The surface this nanobody covers, on a BTB domain-containing protein from Ciona intestinalis, is mostly helical: a hydrophobic patch bordered by polar and charged side chains. All structures and outcomes described here are computed predictions, not measurements.

Target sequence: MASSKLLSCDGHFDFIMDMLVKQRNNREYCDVTLVAEGQKFPAHRAILAASSKYFHTMFSSQMKEKFEKEIRIKEVTKVAMKQVIAFIYTNKVLLSEENIDEVLHAASLMQVQDLLALVIQYLSDEISPMNCLHYRQLGILYSLNDLISECDRCIWENFDEVSAQEKFLDIDEVEIEKLISSDELVVESEEVVYECLVGWVKHDLETRKQYFPTLFKHLRLQYVEIDYLSKYIRK

Starting nanobody: QVQLVESGGGLVQAGDSLRLSCAASGRTSSSSILGWFRQAPGKERERVASIFWSSGFTDYADSVKGRFTISRDNAKRTLYLQMNTLKPEDTAVYYCAALSFPYKIYWGQGTQVTVSS

Predicted starting complex, target first:
């Protein structure tokens, strides 16, 4: 007992993963092939299952995928699958506006938690008036509450620019009420909020006209020109 | 293009169960995540449960874990929410939601669930 020592070797795990990358590239010891959009991705079941709860469940269940050599992964693009597998083997991912939606979806579906964390970090770091409506939608869908709050702050601070975007017209009545009722809303003119609401209602008048009285009540604290409202609604 | 129609809401007593249904029509083939949301009076709309349509993976809000179960019937294109052991704080309008390509969220009109003590 007094003569034993526990020793460790820095870099051993990195070495193992470097070798596994080389083995995958040479298709050595691969026991599964993932297929996304027709493209084949040879891989090692042990590595996939260790890094992804989705694959762990798949390989440990009574599902037929447990034993199949080729597994088609629906609704994941080949671009996203390449990034997910590269991340699993190398701990690195390249994120951009062009691939972020696809990679978020794939990381979420496959439950690759460390990748999902990097994707969320990217979204938070890159919020701008040009993308905050889009990132907000992603936050709602993937239940990223902190991202939603950060997007809302960007929207409130840049309302003139953001509310003029076509994507703003896609927001439903619950979400537009949240946005325009906030005390954090910063506008150069109260008429901007009013014109935004009128434009939003007119975009789908048959459905949205019923919401106008409720939404207008929030405007009464910030904007009072009733004759202006009547003019736009009647048109 | 996607229409979502909820049903199954109503007035029940605390401890009761309800099952909500959401029938999807239109072009939902690109939808990959569906879910249930709820909005109580004076509160923000919150997620209750979600499901990845193709894989069947589910996720739940902490407040409903163990009591609610989301499920799907691919043949009927229908999403379900089984709500057991209902509490007064579950009172809300429940909305069905779906993501459709290109990344637009479609909402149902909602169904009222009221739980009296």
């Amino acid at each position: 007992m007094a003569s034993s020592k526990l020793l460790s070797c820095d870099g051993h795990f990195d070495f193992i993963m470097d070798m596994l990358v080389k083995q995958r590239n040479n298709r050595e010891y691969c026991d599964v092939t993932l297929v996304a959009e027709g493209q084949k991705f040879p891989a090692h079941r042990a590595i996939l299952a260790a890094s992804s709860k989705y694959f762990h469940t798949m390989f440990s269940s009574q599902m037929k995928e447990k034993f199949e050599k080729e597994i088609r992964i629906k609704e994941v693009t080949k671009v996203a699958m390449k990034q997910v597998i590269a991340f699993i083997y190398t701990n690195k991912v390249l994120l951009s506006e062009e691939n972020i939606d696809e990679v978020l979806h794939a990381a979420s579906l496959m439950q690759v938690q460390d990748l999902l964390a990097l994707v969320i970090q990217y979204l938070s770091d890159e919020i701008s008036p040009m993308n905050c409506l889009h990132y907000r939608q992603l936050g709602i869908l993937y239940s990223l509450n902190d991202l939603i709050s950060e997007c809302d702050r960007c929207i409130w601070e840049n309302f003139d620019e953001v509310s003029a975007q076509e994507k703003f017209l896609d927001i439903d009545e619950v979400e537009i009420e949240k946005l325009i009722s906030s005390d954090e809303l910063v506008v150069e003119s109260e008429e901007v909020v009013y014109e935004c609401l009128v434009g939003w209602v007119k975009h789908d008048l048959e459905t949205r006209k019923q919401y106008f009285p409720t939404l207008f009540k929030h405007l009464r604290l910030q904007y009072v020109e009733i004759d202006y409202l009547s003019k736009y609604i009647r048109k | 293009q996607v229409q979502l129609v909820e049903s199954g809401g109503g007035l029940v007593q605390a401890g009761d169960s309800l099952r909500l249904s959401c029938a999807a029509s239109g072009r939902t083939s690109s939808s990959s995540i569906l879910g249930w949301f709820r909005q109580a009076p004076g509160k923000e709309r919150e997620r209750v449960a979600s499901i990845f349509w193709s894989s069947g993976f589910t996720d739940y809000a902490d407040s409903v874990k163990g009591r609610f179960t989301i499920s799907r019937d691919n043949a009927k294109r229908t999403l379900y929410l089984q709500m057991n052991t209902l509490k007064p704080e579950d009172t809300a309008v429940y909305y069905c939601a779906a993501l459709s390509f290109p990344y637009k969220i479609y909402w149902g009109q909602g169904t009222q669930v009221t739980v009296s003590s």

Numbering runs sequentially along each chain, not by an antibody scheme. At the start, binder Ile33, Phe37, Leu99, Ile105 and Trp107 gather around target Ile140 and Leu141. In CDR2, binder Phe52 lies against target His105, Ser108 and Leu109, while binder Glu44, Arg45 and Lys104 form salt bridges. Each mutant is compared with its parent, the best design so far.

Y103L, in CDR3, has a negative predicted effect. Binder Tyr103 rests against target Asp101, and with leucine there the nanobody cannot be placed reliably. The broad aromatic ring may offer a fit that a branched side chain cannot.

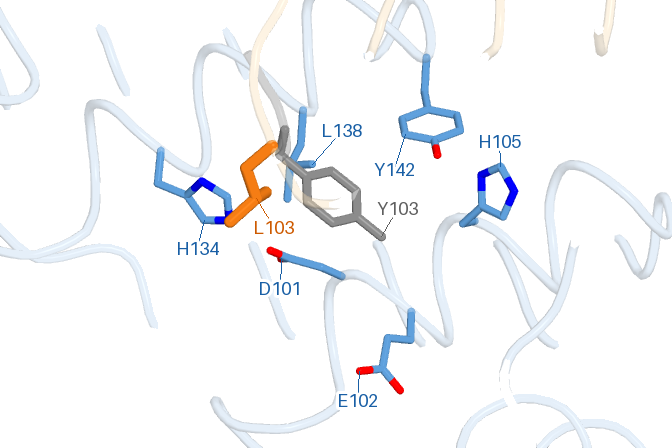
Y103L, with the old side chain gray, the new one orange, and target residues including Asp101 and His134 blue. Here and below, any dashes link polar atoms that lie close in one sampled model; a bond that most other predictions lack is treated as absent in the text.

For F52H, the predicted effect is neutral, and the parent stays. Binder His52 keeps the contact with target Leu109 but loses His105 and Ser108. The contacts do not explain why this costs so little.

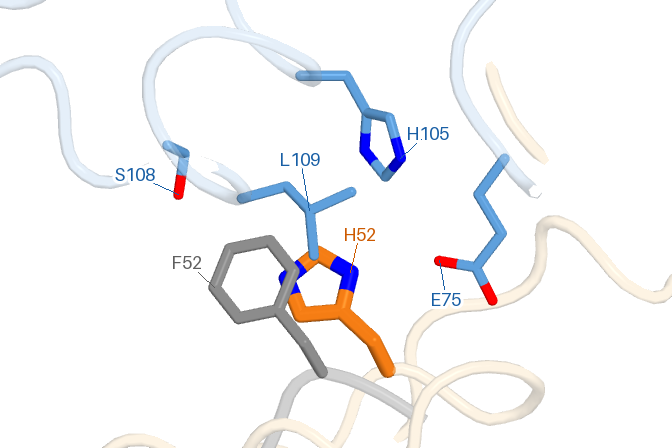
F52H beside target His105, Ser108 and Leu109.

S29D with I105L gives a positive predicted effect, and both mutations are carried forward. Binder position 29 makes no lasting contact before or after. Leu105 retains isoleucine's packing against target Gln137 and Ile140 and adds a backbone hydrogen bond to Gln137. Moving the side-chain branch outward may let the backbone settle closer, although neither mutation is tested alone.

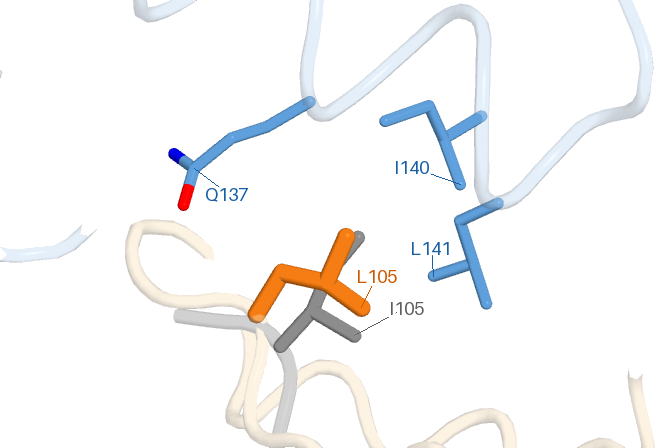
I105L with target Gln137, Ile140 and Leu141.

When L99Q is paired with Y103L, the predicted effect is negative. Binder Gln99 still meets target Leu141, but sets a polar amide against a hydrocarbon. Leu103 contacts target His134 and Leu138, where this parent's tyrosine only grazes the surface, and binder Leu105 loses its packing against Gln137. Either mutation could be responsible.

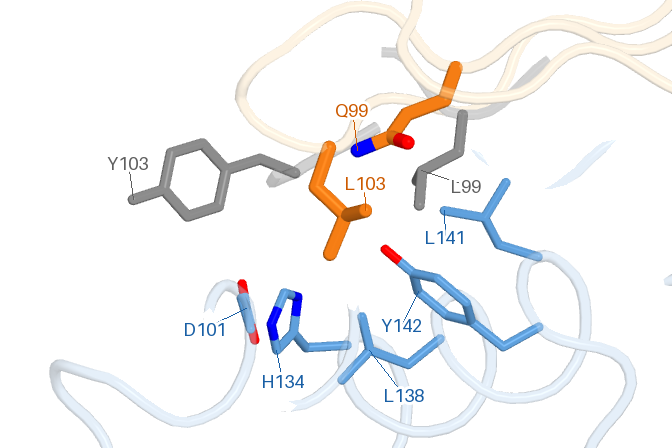
L99Q and Y103L near target His134, Leu138 and Leu141.

S31K, F52E and Y103N together have a strongly negative predicted effect. No dependable binding arrangement emerges. Of the binder residues replaced, Phe52 is the most engaged, so putting a charge beside target Leu109 is a plausible cause, though not an isolated one.

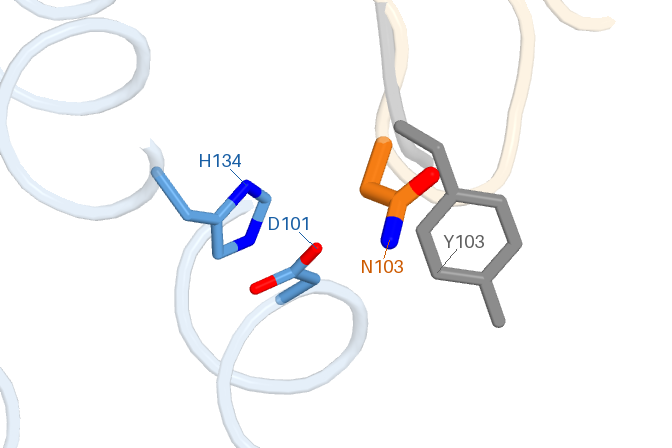
Y103N beside target Asp101 and His134.

The predicted effect of F57I is positive, making this mutant the parent. Binder Phe57 leans on target Gln111, whereas Ile57 meets target Tyr54, and binder Leu105 now reaches target Leu141. The smaller hydrophobic side chain may let the nanobody seat more snugly.

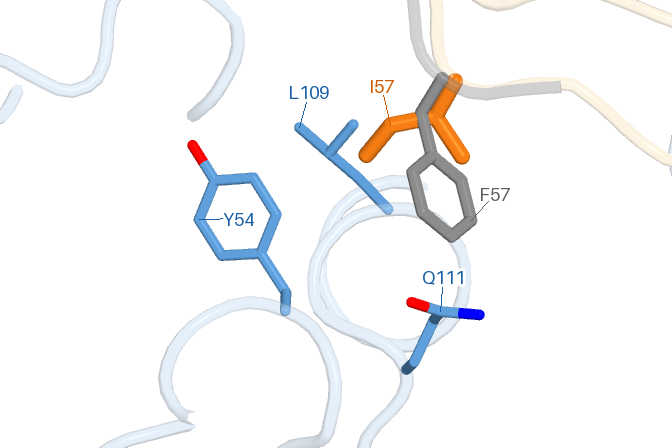
F57I with target Tyr54, Leu109 and Gln111.

Combining S54R and I57Y produces a strongly negative predicted effect. In the parent, binder Ser54 touches target Glu75 and Ile57 touches target Tyr54; the mutant has no trustworthy placement. Arginine might seem a natural partner for glutamate, but both mutations add bulk and may crowd CDR2.

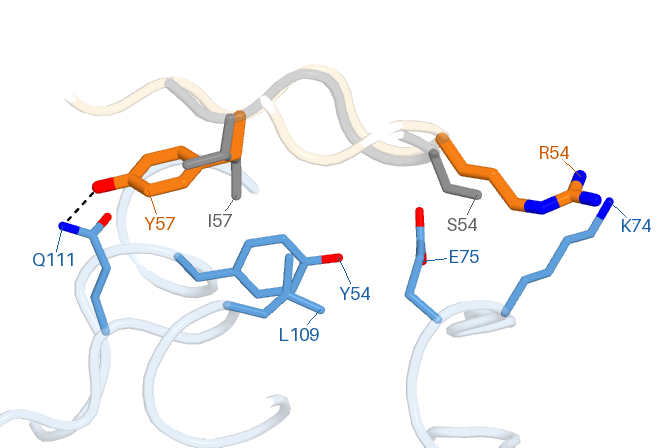
S54R and I57Y near target Tyr54, Lys74 and Glu75.

For F52Y with L105Y, the predicted effect is strongly negative. The complex becomes uncertain, so only the old contacts offer clues. Binder position 52 gains a hydroxyl amid target His105, Ser108, Leu109 and Tyr142, while a large ring replaces the leucine fitted against target Gln137, Ile140 and Leu141. Either site may lack room.

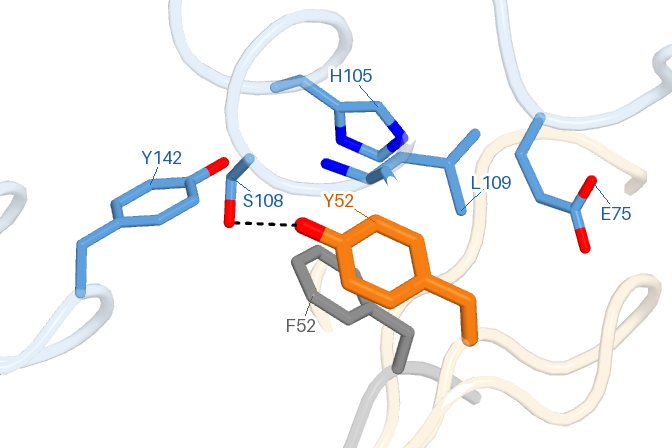
F52Y among target His105, Ser108, Leu109 and Tyr142.

S54I, F101S and Y103F yield a strongly negative predicted effect. Locally, little seems lost: binder Ile54 still touches target Glu75, position 101 remains unengaged, and Phe103 keeps target Asp101 while adding His134. Binder Gln39 also gains target Val174. However, Leu105 loses its backbone hydrogen bond to target Gln137, which may signal a disturbed CDR3.

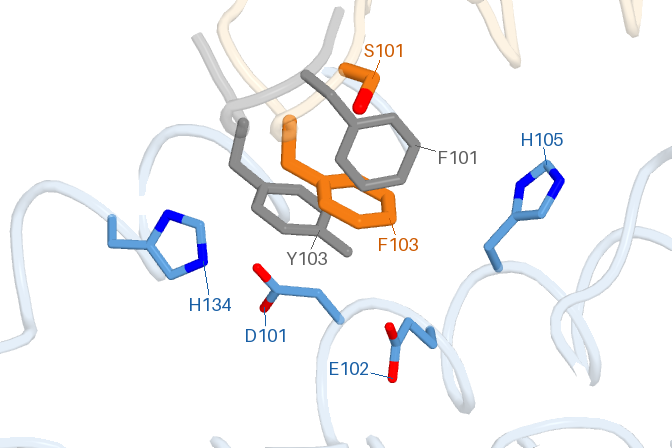
Y103F and F101S with target Asp101, Glu102 and His134.

On its own, L105S has a strongly negative predicted effect. Serine can offer the same backbone as binder Leu105, but not its hydrophobic bulk against target Ile140 and Leu141, and no convincing complex is found. This single mutation suggests that the side-chain packing here is central.

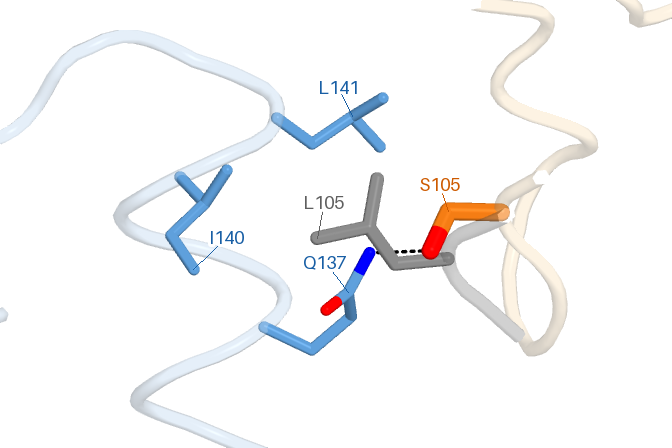
L105S beside target Gln137, Ile140 and Leu141.

With S31I, I33P and Y103F, the predicted effect is strongly negative. Binder Ile31 finds no steady partner, Phe103 stays on target Asp101, and Pro33 gives up isoleucine's contacts with target Leu141 and Tyr142. The nanobody shifts, separating its Phe37 from target Ile140 and its Arg45 from Val174 and Glu175. Binder Glu44 gains a salt bridge to target Arg136 but approaches the like-charged Asp152. Proline's restricted backbone could underlie the shift.

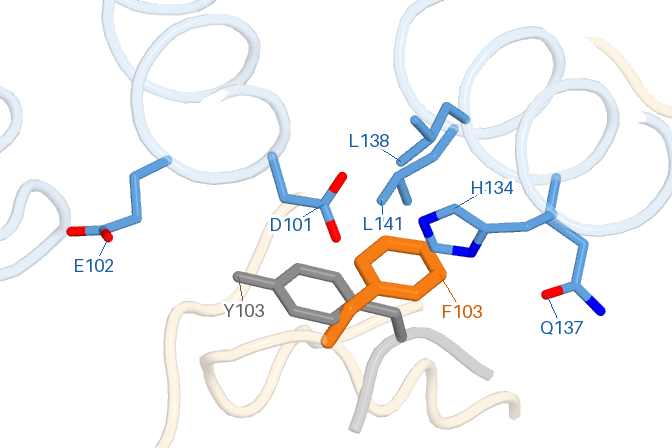
Y103F near target Asp101, His134 and Leu138.

The mutant carrying S31I, I33V and S55T shows a strongly negative predicted effect. Its position on the target is unresolved. Valine shortens binder Ile33, which reaches target Leu141 and Tyr142, and threonine adds a branch at Ser55, which has a backbone hydrogen bond to target Glu75. Either could loosen the fit, and S31I may contribute.

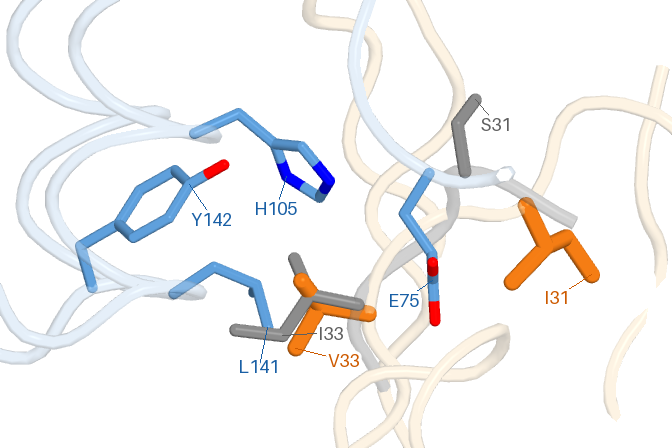
I33V and S31I laid onto the parent's pose, with target Glu75, His105, Leu141 and Tyr142.

S32K is neutral in its predicted effect and is not kept. Binder Ser32 has no regular partner, while lysine reaches target His105. An added contact need not improve a design.

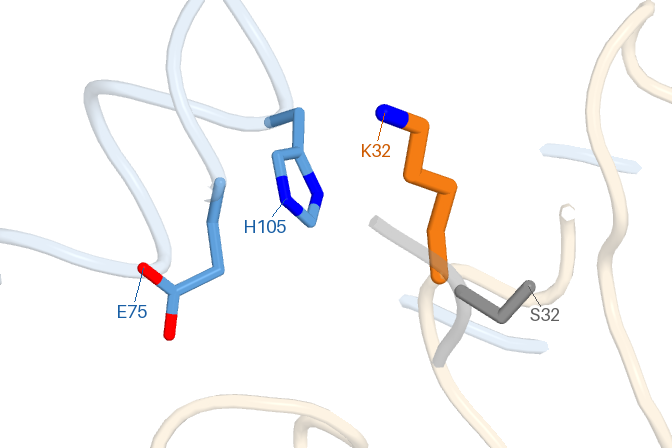
S32K with target Glu75 and His105.

Together, I33V, S55T and L99F have a strongly negative predicted effect. Binder Val33 keeps target Leu141 but loses Tyr142, and Thr55 loses the backbone hydrogen bond to target Glu75. Phe99 adds target Leu138 and Tyr103 gains a backbone hydrogen bond to target Lys167, yet binder Phe37 and Leu105 both lose Leu141. The new ring may displace its neighbours.

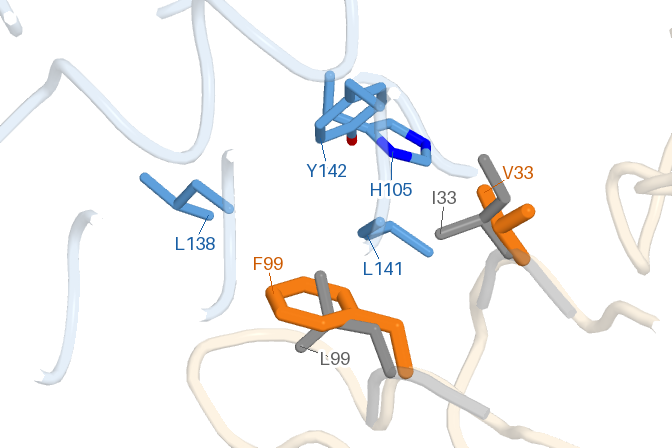
I33V and L99F around target Leu138, Leu141 and Tyr142.

The predicted effect of S54Y plus L105N is strongly negative. The nanobody has no well-defined placement. Like serine earlier, asparagine puts a polar group where binder Leu105 covers target Ile140 and Leu141, though the bulky tyrosine near target Glu75 may share the blame.

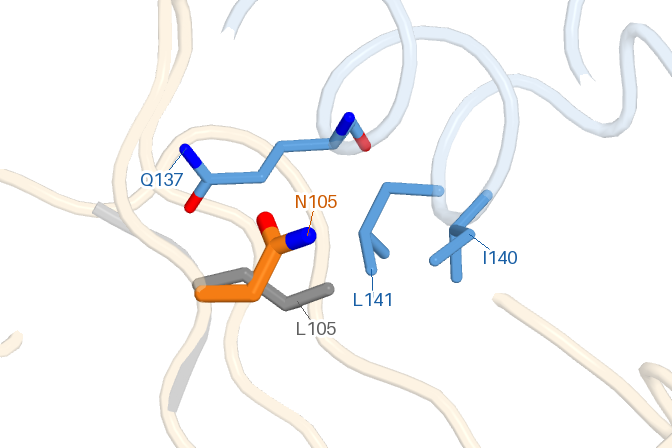
L105N laid onto the parent's pose, with target Gln137, Ile140 and Leu141.

S31R, L34M and Y103F have a positive predicted effect, and all pass into the parent. Binder Ser31 only brushes the target, whereas the long Arg31 lies against target Glu75 and Thr77, plausibly helped by Glu75's opposite charge. Met34, like leucine, hardly reaches target Leu141, and Phe103 keeps target Asp101 without the hydroxyl. Arg31 is the clearest change in contacts, but its share cannot be separated.

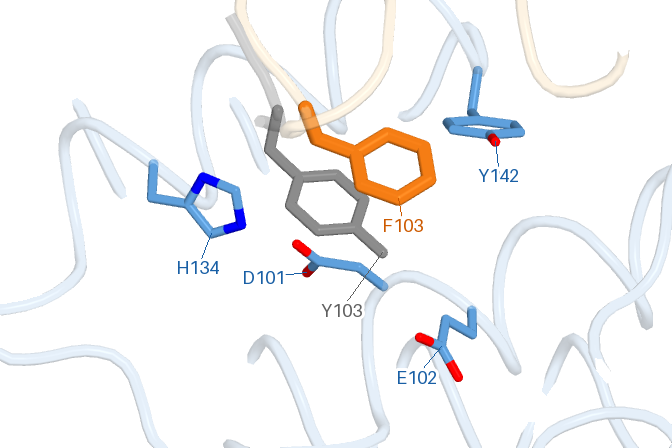
Y103F with target Asp101, Glu102, His134 and Tyr142.

For R31D with F52R, the predicted effect is strongly negative. No reliable complex remains. Binder Asp31 may be repelled by target Glu75, while Arg52 replaces the ring against target His105, Ser108 and Leu109 with a flexible, charged chain.

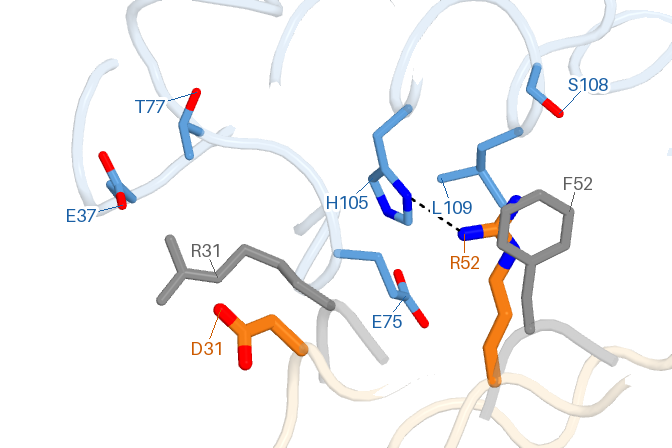
F52R and R31D near target Glu75, Thr77, His105 and Leu109.

The best design overall carries S29D, S31R, L34M, F57I, Y103F and I105L. It is predicted to be far better than the start, with a confidently modelled interface.

Final sequence: QVQLVESGGGLVQAGDSLRLSCAASGRTDSRSIMGWFRQAPGKERERVASIFWSSGITDYADSVKGRFTISRDNAKRTLYLQMNTLKPEDTAVYYCAALSFPFKLYWGQGTQVTVSS

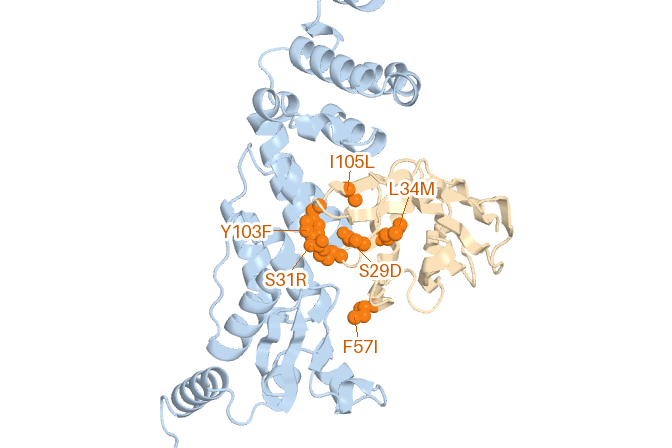
The final complex, with the target pale blue, the binder pale orange and side chains that differ from the start as orange spheres.

The predictions favor a binder that covers target Ile140 and Leu141 with well-fitted hydrophobic side chains: Ile33, Phe37, Leu99, Trp107 and especially Leu105, which also makes a backbone hydrogen bond to target Gln137. Around this core, binder Glu44 pairs with target Lys178, Arg45 with Asp172 and Glu175, and Lys104 with Asp170, although no mutant tests these pairs directly.

In the binder's loops, the predictions favor phenylalanine at 52 (histidine is tolerated), isoleucine at 57 against target Tyr54, and an aromatic ring at 103. Near target Glu75, the favored design has arginine at 31 and small serines at 54 and 55. The clearest things to avoid are a small polar residue at binder position 105 and leucine at 103. Combined mutants also argue, less directly, against charge at 52, extra bulk at 54, 55 or 105, and replacing Ile33 or Leu99.